Designing a binder for a DUF424 domain-containing protein, one round at a time

The target is a DUF424 domain-containing protein from Candidatus Woesearchaeota, and its binding site poses a mixed chemical problem. Greasy side chains (L34, F41, I62, I84, Y89, I91) lie beside positive ones (K6, R12, K32, K82) and negative ones (E28, D31, D35). A 90-residue minibinder has to cover the first group while matching the charges of the others.

Everything here, structures and outcomes alike, is computed from modeled complexes, not measured.

Target sequence: MRLTKKELPGKRLLVTAIDAALAGRSFEEDDKVLDFSAGFFAGADATPDEIIAAVKLAHHAIVAGEKTIALVEEKIGLSSVKKIDGIPYAILVEA

Starting binder sequence: MNYTFSRKKINEKVAKVRRLLYELRDVFRIVLGVSLDDDDDVYVFIFVDKNGESVFFLTITKKNVTAYATADADASFGEYLNYLVGKLKQ

The predicted pose of the binder on its target:
């Protein structure tokens, strides 16, 4: 799994976590797009524990891919999972 | 004057975001454009500069259009963000 962290204004944290297999790929459906070829999603390899710790700290989190979604659902819970071109994703806002 | 945007207006703004960012493709590239809710009333767009270093966030809701950048983004991008938001609020 790949993990990125970016600081937003006001010391807020943006986290992205995706399946490693999605890195470098792009998906589009209707007016929606997920472009994992961007360096923003490239991130670094991370363990499940590192992913969960980061998502728990995030003010905004974007999670995508079957493996990453399953992990976050199991350990944290997700209220809404949507799909684009068969790729599951969820966006979490401040808890 | 409307206090909230209709669904038709939100759809028009979503399409306009893609056109405006295409016009600015020498500066920005969209990396995410998705709805946040089941009713497609809230959209988020994430886009980056040419080098993929600065990250920008644009949200369209029933009430507002907002945009901001990561803390490390160059201040010169502020005028581009103001331009985008201004065009989308028209």
């Amino acid at each position: 799994m790949r993990l990125t962290k970016k600081e937003l204004p006001g010391k807020r944290l943006l986290v992205t976590a995706i399946d490693a297999a999605l890195a470098g790929r792009s998906f589009e459906e209707d007016d929606k797009v997920l472009d994992f070829s961007a360096g923003f999603f490239a991130g670094a390899d991370a363990t499940p524990d590192e992913i969960i710790a980061a998502v728990k700290l995030a003010h905004h989190a974007i999670v995508a891919g079957e493996k990453t979604i399953a992990l976050v659902e199991e350990k944290i819970g997700l209220s809404s999972v949507k799909k684009i071109d068969g790729i599951p994703y969820a966006i979490l806002v401040e808890a | 004057m409307n206090y909230t945007f209709s669904r038709k207006k939100i759809n028009e703004k979503v399409a306009k975001v893609r056109r405006l960012l295409y016009e600015l493709r020498d500066v920005f590239r969209i990396v995410l454009g998705v709805s946040l809710d089941d009713d497609d009333d809230v959209y988020v767009f994430i886009f980056v500069d040419k080098n993929g270093e600065s990250v920008f966030f644009l949200t369209i809701t029933k009430k507002n259009v907002t945009a901001y950048a990561t803390a490390d983004a160059d201040a010169s991008f502020g005028e581009y963000l103001n331009y985008l938001v201004g065009k989308l609020k028209q």

Every mutation below is in the binder. Each round changes the template, meaning the best design so far.

1. Problem: Take R18Q in helix 1, V31A and L32V in strand 1, and V55L in strand 3. Is R18Q + V31A + L32V + V55L an upgrade? Solution: No, a predicted downgrade, so the template stays. In the template, R18 forms a salt bridge with the target's E28, V31 covers A38 and F41, L32 covers L34 and I62, and V55 rests on K6 and F40. The variant's modeled pose is too uncertain to show what replaces these contacts. One plausible cost is R18's charge, since neutral glutamine cannot form a salt bridge with E28.

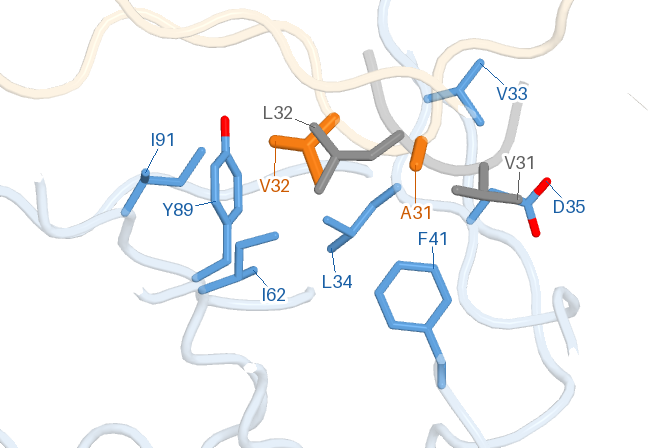
V31A and L32V near the target's L34, F41 and I62, with old side chains gray, new ones orange and target residues blue. Only one of the repeated predictions is pictured each time, with dashes for its possible hydrogen bonds; some don't hold up in repeat predictions, and the text doesn't count them.

2. Problem: R18 changes again, this time with three neighbors in strand 1. Rate R18A + R29W + V31P + L32M as positive, negative, or null for affinity. Solution: Negative, most likely, by prediction; the template stays. Two positive charges go at once: R18, which pairs with the target's E28, and R29, which pairs with D35. V31 also shares a backbone-to-backbone hydrogen bond with D35, and proline has no backbone N-H to offer. Any of these could hurt, but the uncertain pose doesn't separate them.

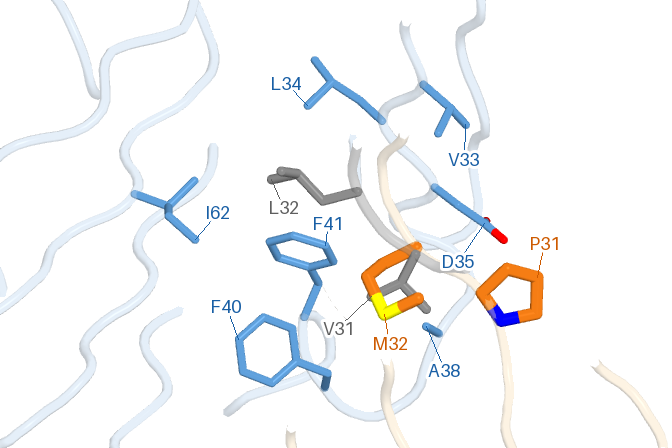
V31P and L32M laid onto the earlier design's pose, near the target's D35, F41 and I62.

3. Problem: S35P lies at the end of strand 1, D37N in the loop after it, and Y68E in strand 4. Does S35P + D37N + Y68E weaken binding? Solution: No, the prediction is that it strengthens it, and all three mutations join the template. S35 had a hydrogen bond to the target's K82; P35 instead rests against K32 and K82, and its backbone bonds to Y89. N37 keeps only light contact with S80 and K82. Y68 covered L8 and P9, whereas E68 forms a salt bridge with R12. That opposite-charge pairing probably helps, though the three changes aren't separated.

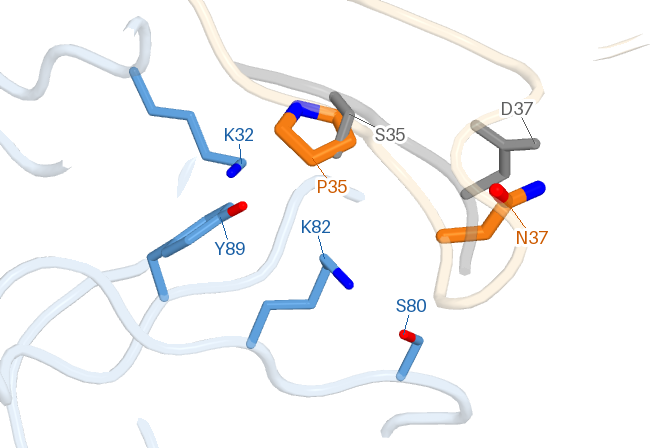
S35P and D37N beside the target's K32, S80, K82 and Y89.

4. Problem: G33Y puts a large aromatic ring in the middle of strand 1, and D72E lengthens an acidic side chain in a loop. Would the G33Y + D72E variant be a stronger or a weaker candidate for binding the target? Solution: Neither; it is predicted to be equivalent, and the template stays. Y33 keeps the backbone pairing with the target's V33 and adds contact with D31 and K32. E72 keeps the salt bridge with K6, as expected when the charge is unchanged. The extra ring contact brings no visible gain.

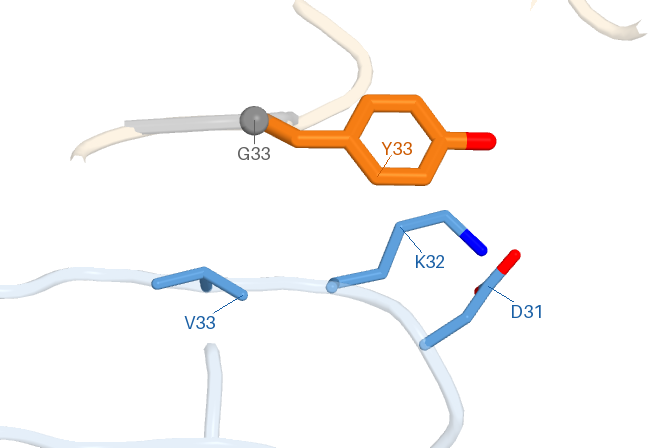
G33Y beside the target's D31, K32 and V33.

5. Problem: V14A trims a side chain in helix 1, and E68K reverses a charge in strand 4. Any binding penalty from V14A + E68K? Solution: Yes, a predicted penalty, and the template stays. V14 only grazes the target's D31, and A14 loses even that. E68 had a salt bridge with R12, but K68 sets positive against positive. That repulsion is the likelier cause.

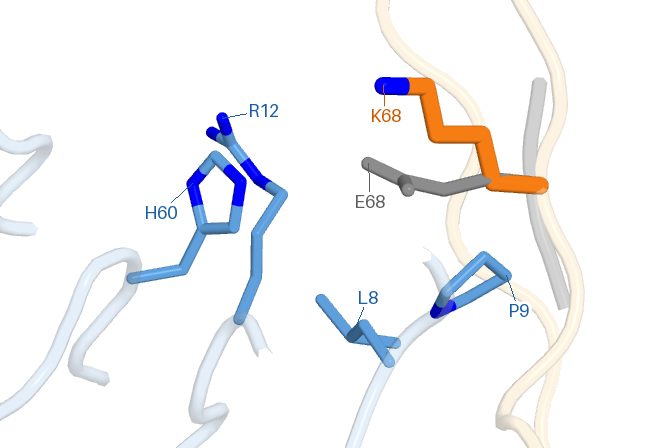
E68K near the target's R12, L8, P9 and H60.

6. Problem: This round combines R29K and V34F in strand 1 with A69E at the end of strand 4 and T70I in the next loop. Is R29K + V34F + A69E + T70I an upgrade? Solution: No, a large predicted downgrade; the template stays. R29 pairs with the target's D35, V34 nestles against L34, I84 and Y89, A69 lies lightly by L8 and P9, and T70 rests on K6. The new contacts can't be read reliably. A69E may be costly, because it brings a charge toward two nonpolar residues, but nothing isolates it.

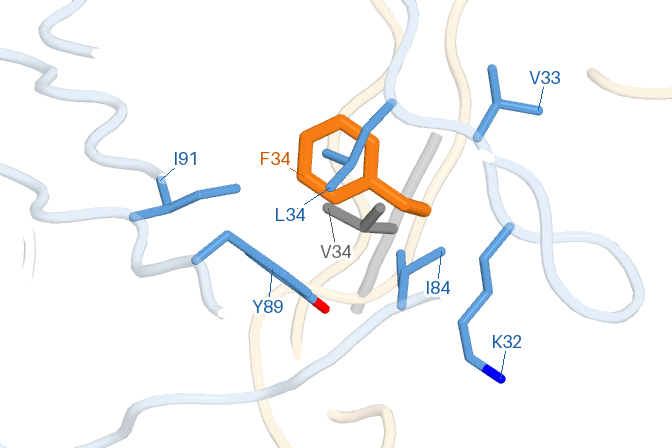
V34F laid onto the earlier design's pose, near the target's L34, I84, Y89 and I91.

7. Problem: L32I reshapes a greasy side chain in strand 1, and Y43W enlarges an aromatic one in strand 2. Rate L32I + Y43W as positive, negative, or null for affinity. Solution: Positive, most likely, by prediction, and both enter the template. I32 keeps L32's contacts with the target's L34 and I62 and adds F41. Y43 only brushed K32, while W43 lies against both D31 and K32. The larger ring system plausibly covers more surface, though the two mutations share the credit.

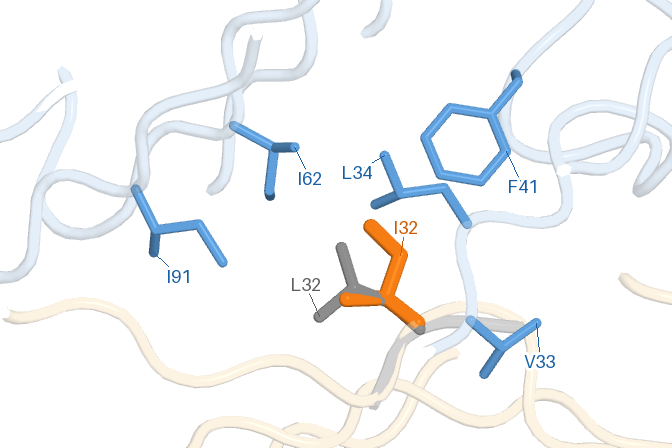
L32I among the target's L34, F41 and I62.

8. Problem: N37E and T70L sit in loops, and W43R replaces the strand 2 tryptophan. Does N37E + W43R + T70L weaken binding? Solution: Yes, and by a wide margin in the prediction; the template stays. N37's backbone bonds to the target's K82, W43 covers D31 and K32, and T70 touches K6. What the new residues do is unclear from the model. A likely loss is W43's broad aromatic surface, which arginine lacks.

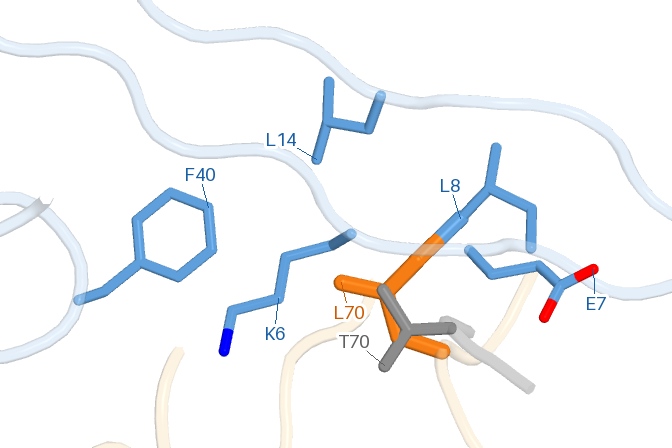
T70L near the target's K6, E7 and L8.

9. Problem: L36Y, D38E and D40Y fall in the loop after strand 1, and I46V in strand 2. Would the L36Y + D38E + D40Y + I46V variant be a stronger or a weaker candidate for binding the target? Solution: Weaker, the prediction says, so the template stays. Y36 still covers the target's I91 and adds V93, but E38 loses D38's hydrogen bond to S80, and V46 has only a light touch on I62, which I46 covered. Y40 gives up D40's salt bridge with K82, probably a real cost because tyrosine carries no negative charge.

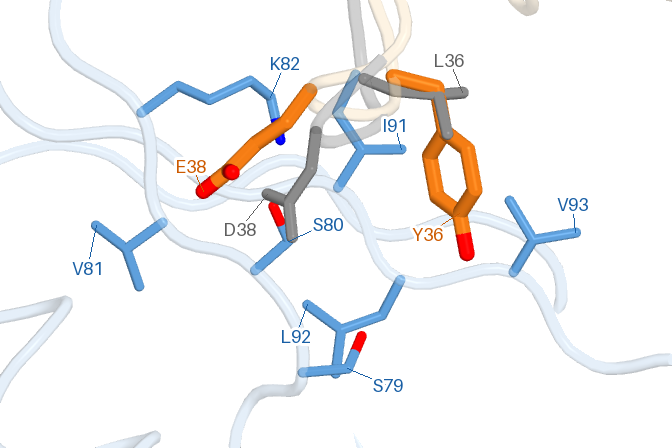
L36Y and D38E near the target's S80, K82, I91 and V93.

10. Problem: D40N removes a charge in the loop, and W43Y returns tyrosine to strand 2. Any binding penalty from D40N + W43Y? Solution: Yes, a predicted penalty; the template stays. N40 has no lasting contact where D40 paired with the target's K82, though the binder's D38 picks up a salt bridge there. Y43 barely reaches D31 and K32, which W43 covered. The smaller ring probably costs surface, but the lost charge may matter too.

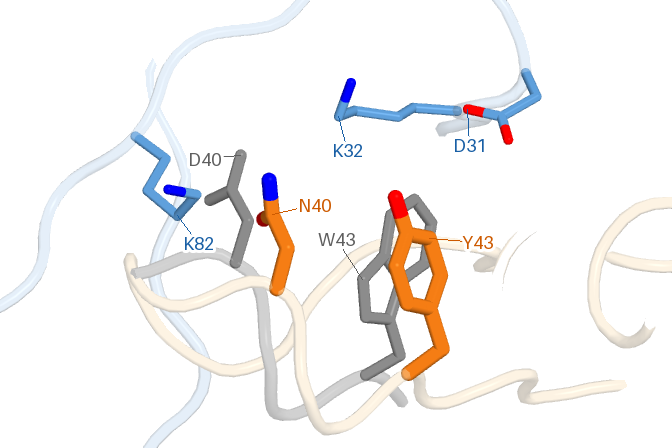
W43Y and D40N near the target's D31, K32 and K82.

11. Problem: R29A is in strand 1, E53A in a loop, and E68D in strand 4. Is R29A + E53A + E68D an upgrade? Solution: No, a predicted downgrade, and the template stays. A29 loses R29's salt bridge with the target's D35, and A53 loses the backbone hydrogen bond to K6. D68 keeps the salt bridge with R12 but not E68's bond to H60. Losing the charge at 29 is the likeliest cause.

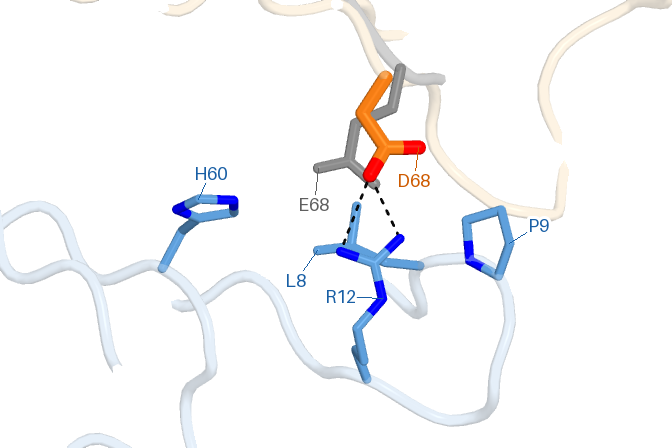
E68D near the target's R12 and H60.

12. Problem: I30N makes a strand 1 residue polar, and A69I enlarges one in strand 4. Rate I30N + A69I as positive, negative, or null for affinity. Solution: Negative, most likely, by prediction; the template stays. Both positions graze the target before and after: 30 by V33 and D35, 69 by L8 and P9. R29 even gains a bond to S37, while I32 loses its contact with I62. These contacts don't clearly explain the result.

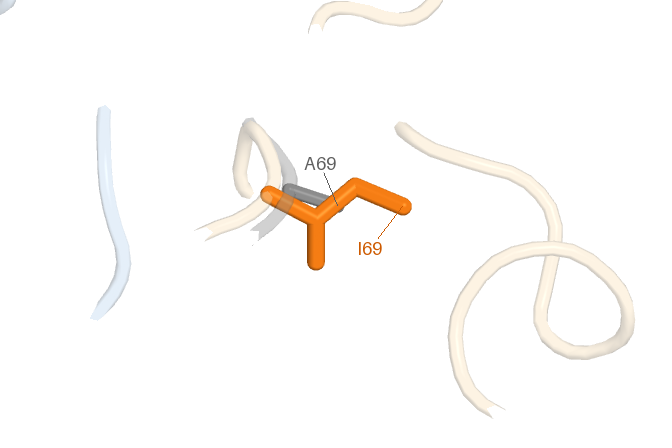
A69I in strand 4, with no target residue close enough to be drawn.

13. Problem: I46M, in strand 2, and F57L, in strand 3, both swap one greasy side chain for another. Does I46M + F57L weaken binding? Solution: No, it is predicted to strengthen it, and both enter the template. I46 covered the target's I62; M46 also reaches L14 and F40. F57 covered L14, H60 and V93, while L57 gives up V93 and gains L8. Longer, unbranched methionine may reach more of the nonpolar surface, though the pair was tested together.

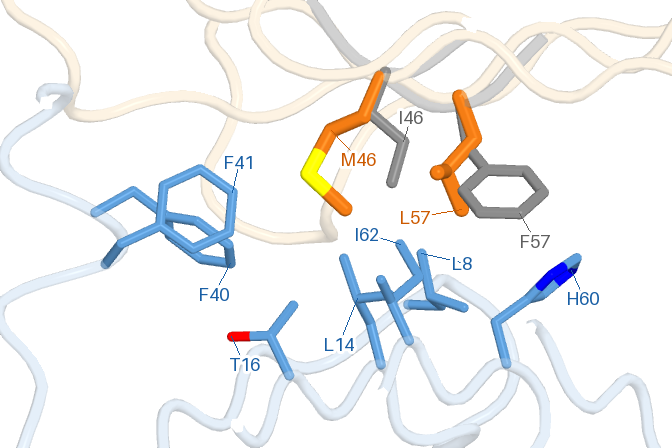
F57L and I46M near the target's L8, L14, F40, H60 and I62.

14. Problem: L57D puts a negative charge in strand 3, and A71Q lengthens a loop side chain. Would the L57D + A71Q variant be a stronger or a weaker candidate for binding the target? Solution: Weaker, and far so in the prediction; the template stays. L57 covers the target's L8, L14 and H60, but D57 only skims H60. Q71 loses A71's backbone pairing with E7. A charge facing leucines is a probable culprit, though Q71 may contribute.

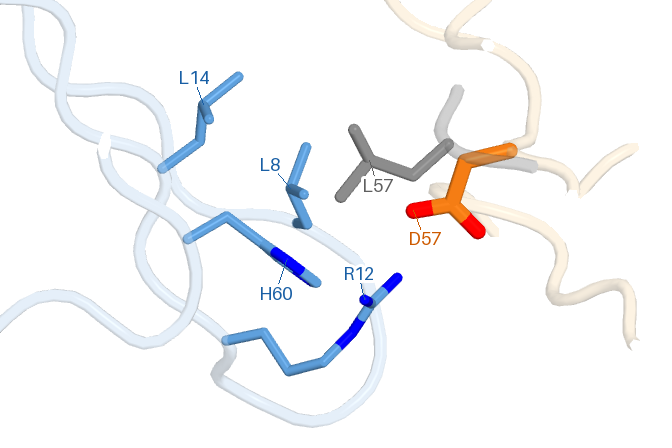
L57D near the target's L8, L14 and H60.

15. Problem: P35R adds a charge in strand 1, L57V trims strand 3, and A71Q returns in its loop. Any binding penalty from P35R + L57V + A71Q? Solution: Yes, a large predicted one, and the template stays. P35 rests on the target's K32 and K82, while R35 makes only slight contact with them. V57 loses L8, but Q71 this time keeps the pairing with E7. Placing arginine beside two lysines likely brings repulsion.

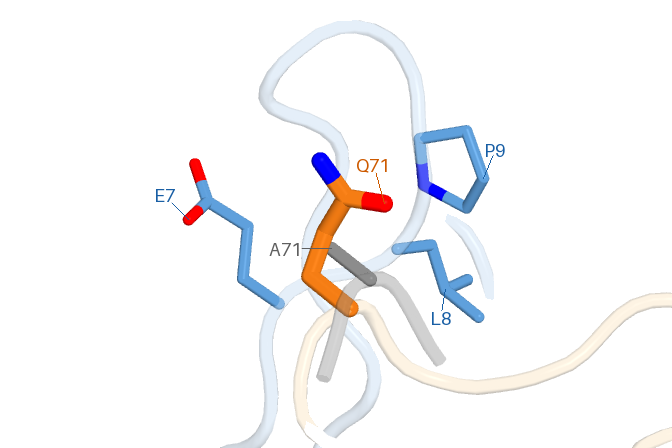
A71Q near the target's E7, L8 and P9.

16. Problem: V31I is in strand 1, M46A in strand 2, and A71S in a loop. Is V31I + M46A + A71S an upgrade? Solution: No, a predicted downgrade; the template stays. I31 keeps its backbone pairing with the target's D35 and its contact with F41, and S71 adds a bond to L8's backbone. A46, however, loses all that M46 held: L14, F40 and I62. Alanine is probably too small to reach them.

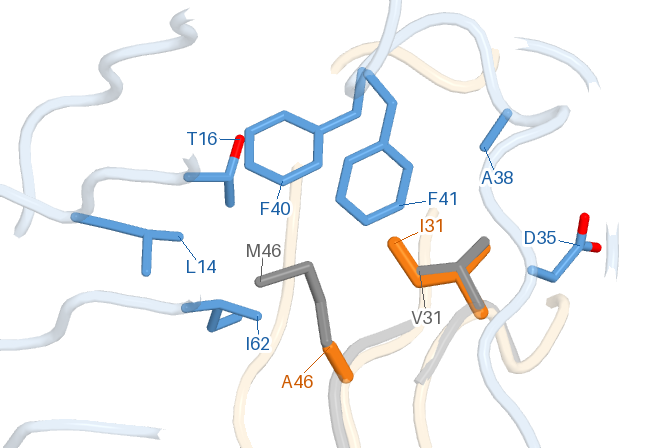
V31I and M46A near the target's L14, D35, F40, F41 and I62.

17. Problem: I32F and G33Q are in strand 1, G52E and A71F in loops. Rate I32F + G33Q + G52E + A71F as positive, negative, or null for affinity. Solution: Negative, most likely, and strongly so by prediction; the template stays. Yet F32 adds the target's F36, Q33 bonds to D31's backbone, E52 bonds to G39's, and F71 keeps its pairing with E7. The contacts don't explain the drop, a reminder that more contacts needn't mean better predicted binding.

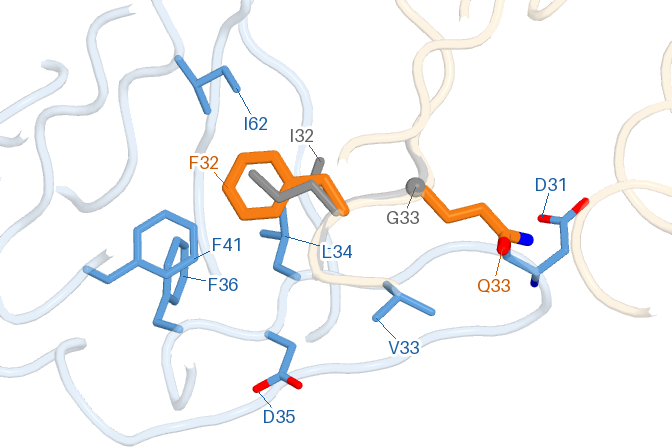
I32F and G33Q near the target's D31, V33, L34, F41 and I62.

18. Problem: R29E reverses a charge in strand 1, D38N neutralizes one in a loop, L57K adds one in strand 3, and A71Q appears again. Does R29E + D38N + L57K + A71Q weaken binding? Solution: Yes, severely in the prediction, and the template stays. E29 sits near the target's D35, negative against negative, which probably hurts. K57 bonds to H60 but loses L8 and L14, and Q71 loses its pairing with E7. N38 keeps D38's bond to S80.

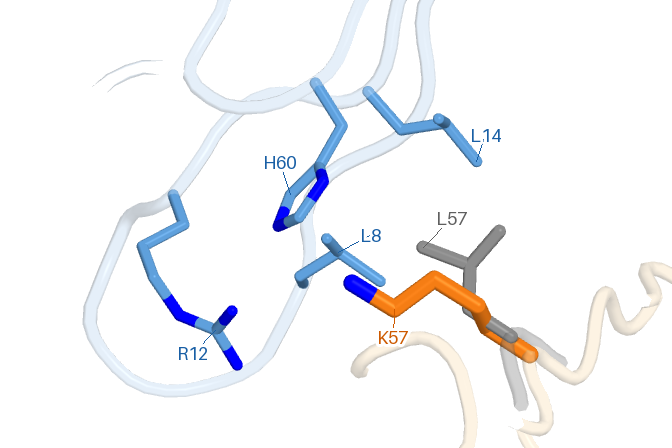
L57K near the target's L8, L14 and H60.

19. Problem: I30L and V31A are in strand 1, M46L in strand 2, and T59M in strand 3. Would the I30L + V31A + M46L + T59M variant be a stronger or a weaker candidate for binding the target? Solution: Stronger, it is predicted, and all four enter the template. L30 settles on the target's V33, A31 keeps D35 and F41, L46 keeps L14 and F40 but not I62, and M59 lightly meets H60 and V93. More nonpolar cover may help, but no single mutation can claim the gain.

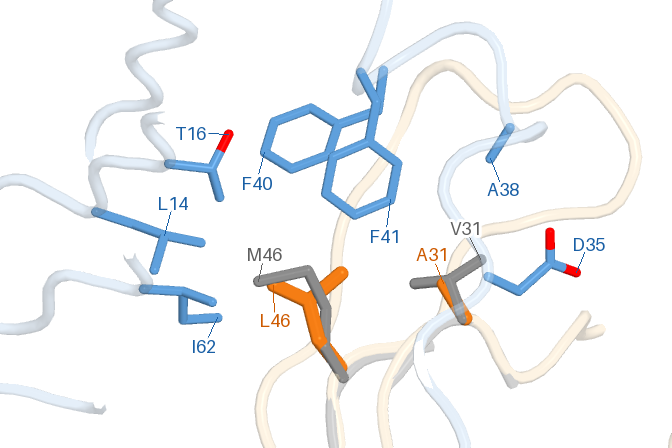
M46L and V31A near the target's L14, D35, F40, F41 and I62.

This last template is the overall best, predicted to be far better than the starting design.

Final binder sequence: MNYTFSRKKINEKVAKVRRLLYELRDVFRLAIGVPLNDDDDVWVFLFVDKNGESVFLLMITKKNVTAEATADADASFGEYLNYLVGKLKQ

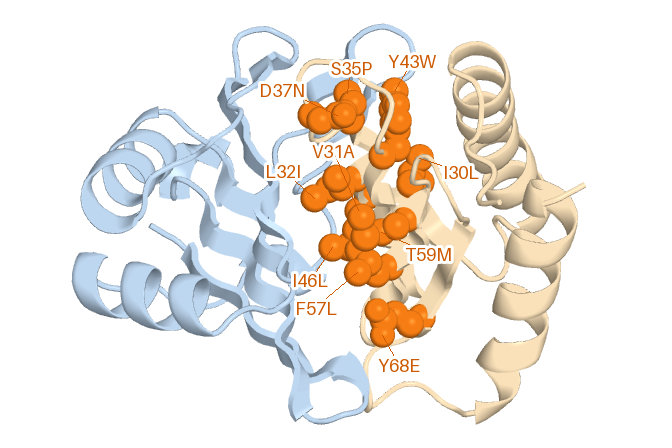
The whole final complex, with the target pale blue, the binder pale orange, and side chains that differ from the start as orange spheres.

What this target wants from a binder

The predictions favor a strand 1 that pairs by its backbone with the target's V33 and D35, through binder positions 33 and 31, while nonpolar side chains at 32, 34 and 36 cover L34, F41, I62, I84, Y89 and I91. Proline suits position 35, beside K32 and K82; arginine there came with a large loss.

Around that core, charges should oppose. The predictions favor arginine at 18 and 29, facing E28 and D35, and acids at 40, 68 and 72, facing K82, R12 and K6. Every round that replaced R18, R29 or D40 fared worse, though always alongside other mutations. At 72, aspartate and glutamate look interchangeable.

Position 43 seems to want tryptophan, against D31 and K32. Position 46 wants a greasy side chain with reach, leucine or methionine rather than alanine, and 57 favors leucine over a charged residue. Small A71, paired with E7, is best left alone: glutamine, serine and phenylalanine all appeared only in losing combinations.

Avoid like charges near R12, D35 or the lysines, and charges facing L8 and L14. Since most mutations were tested in groups, these are leanings to test, not rules.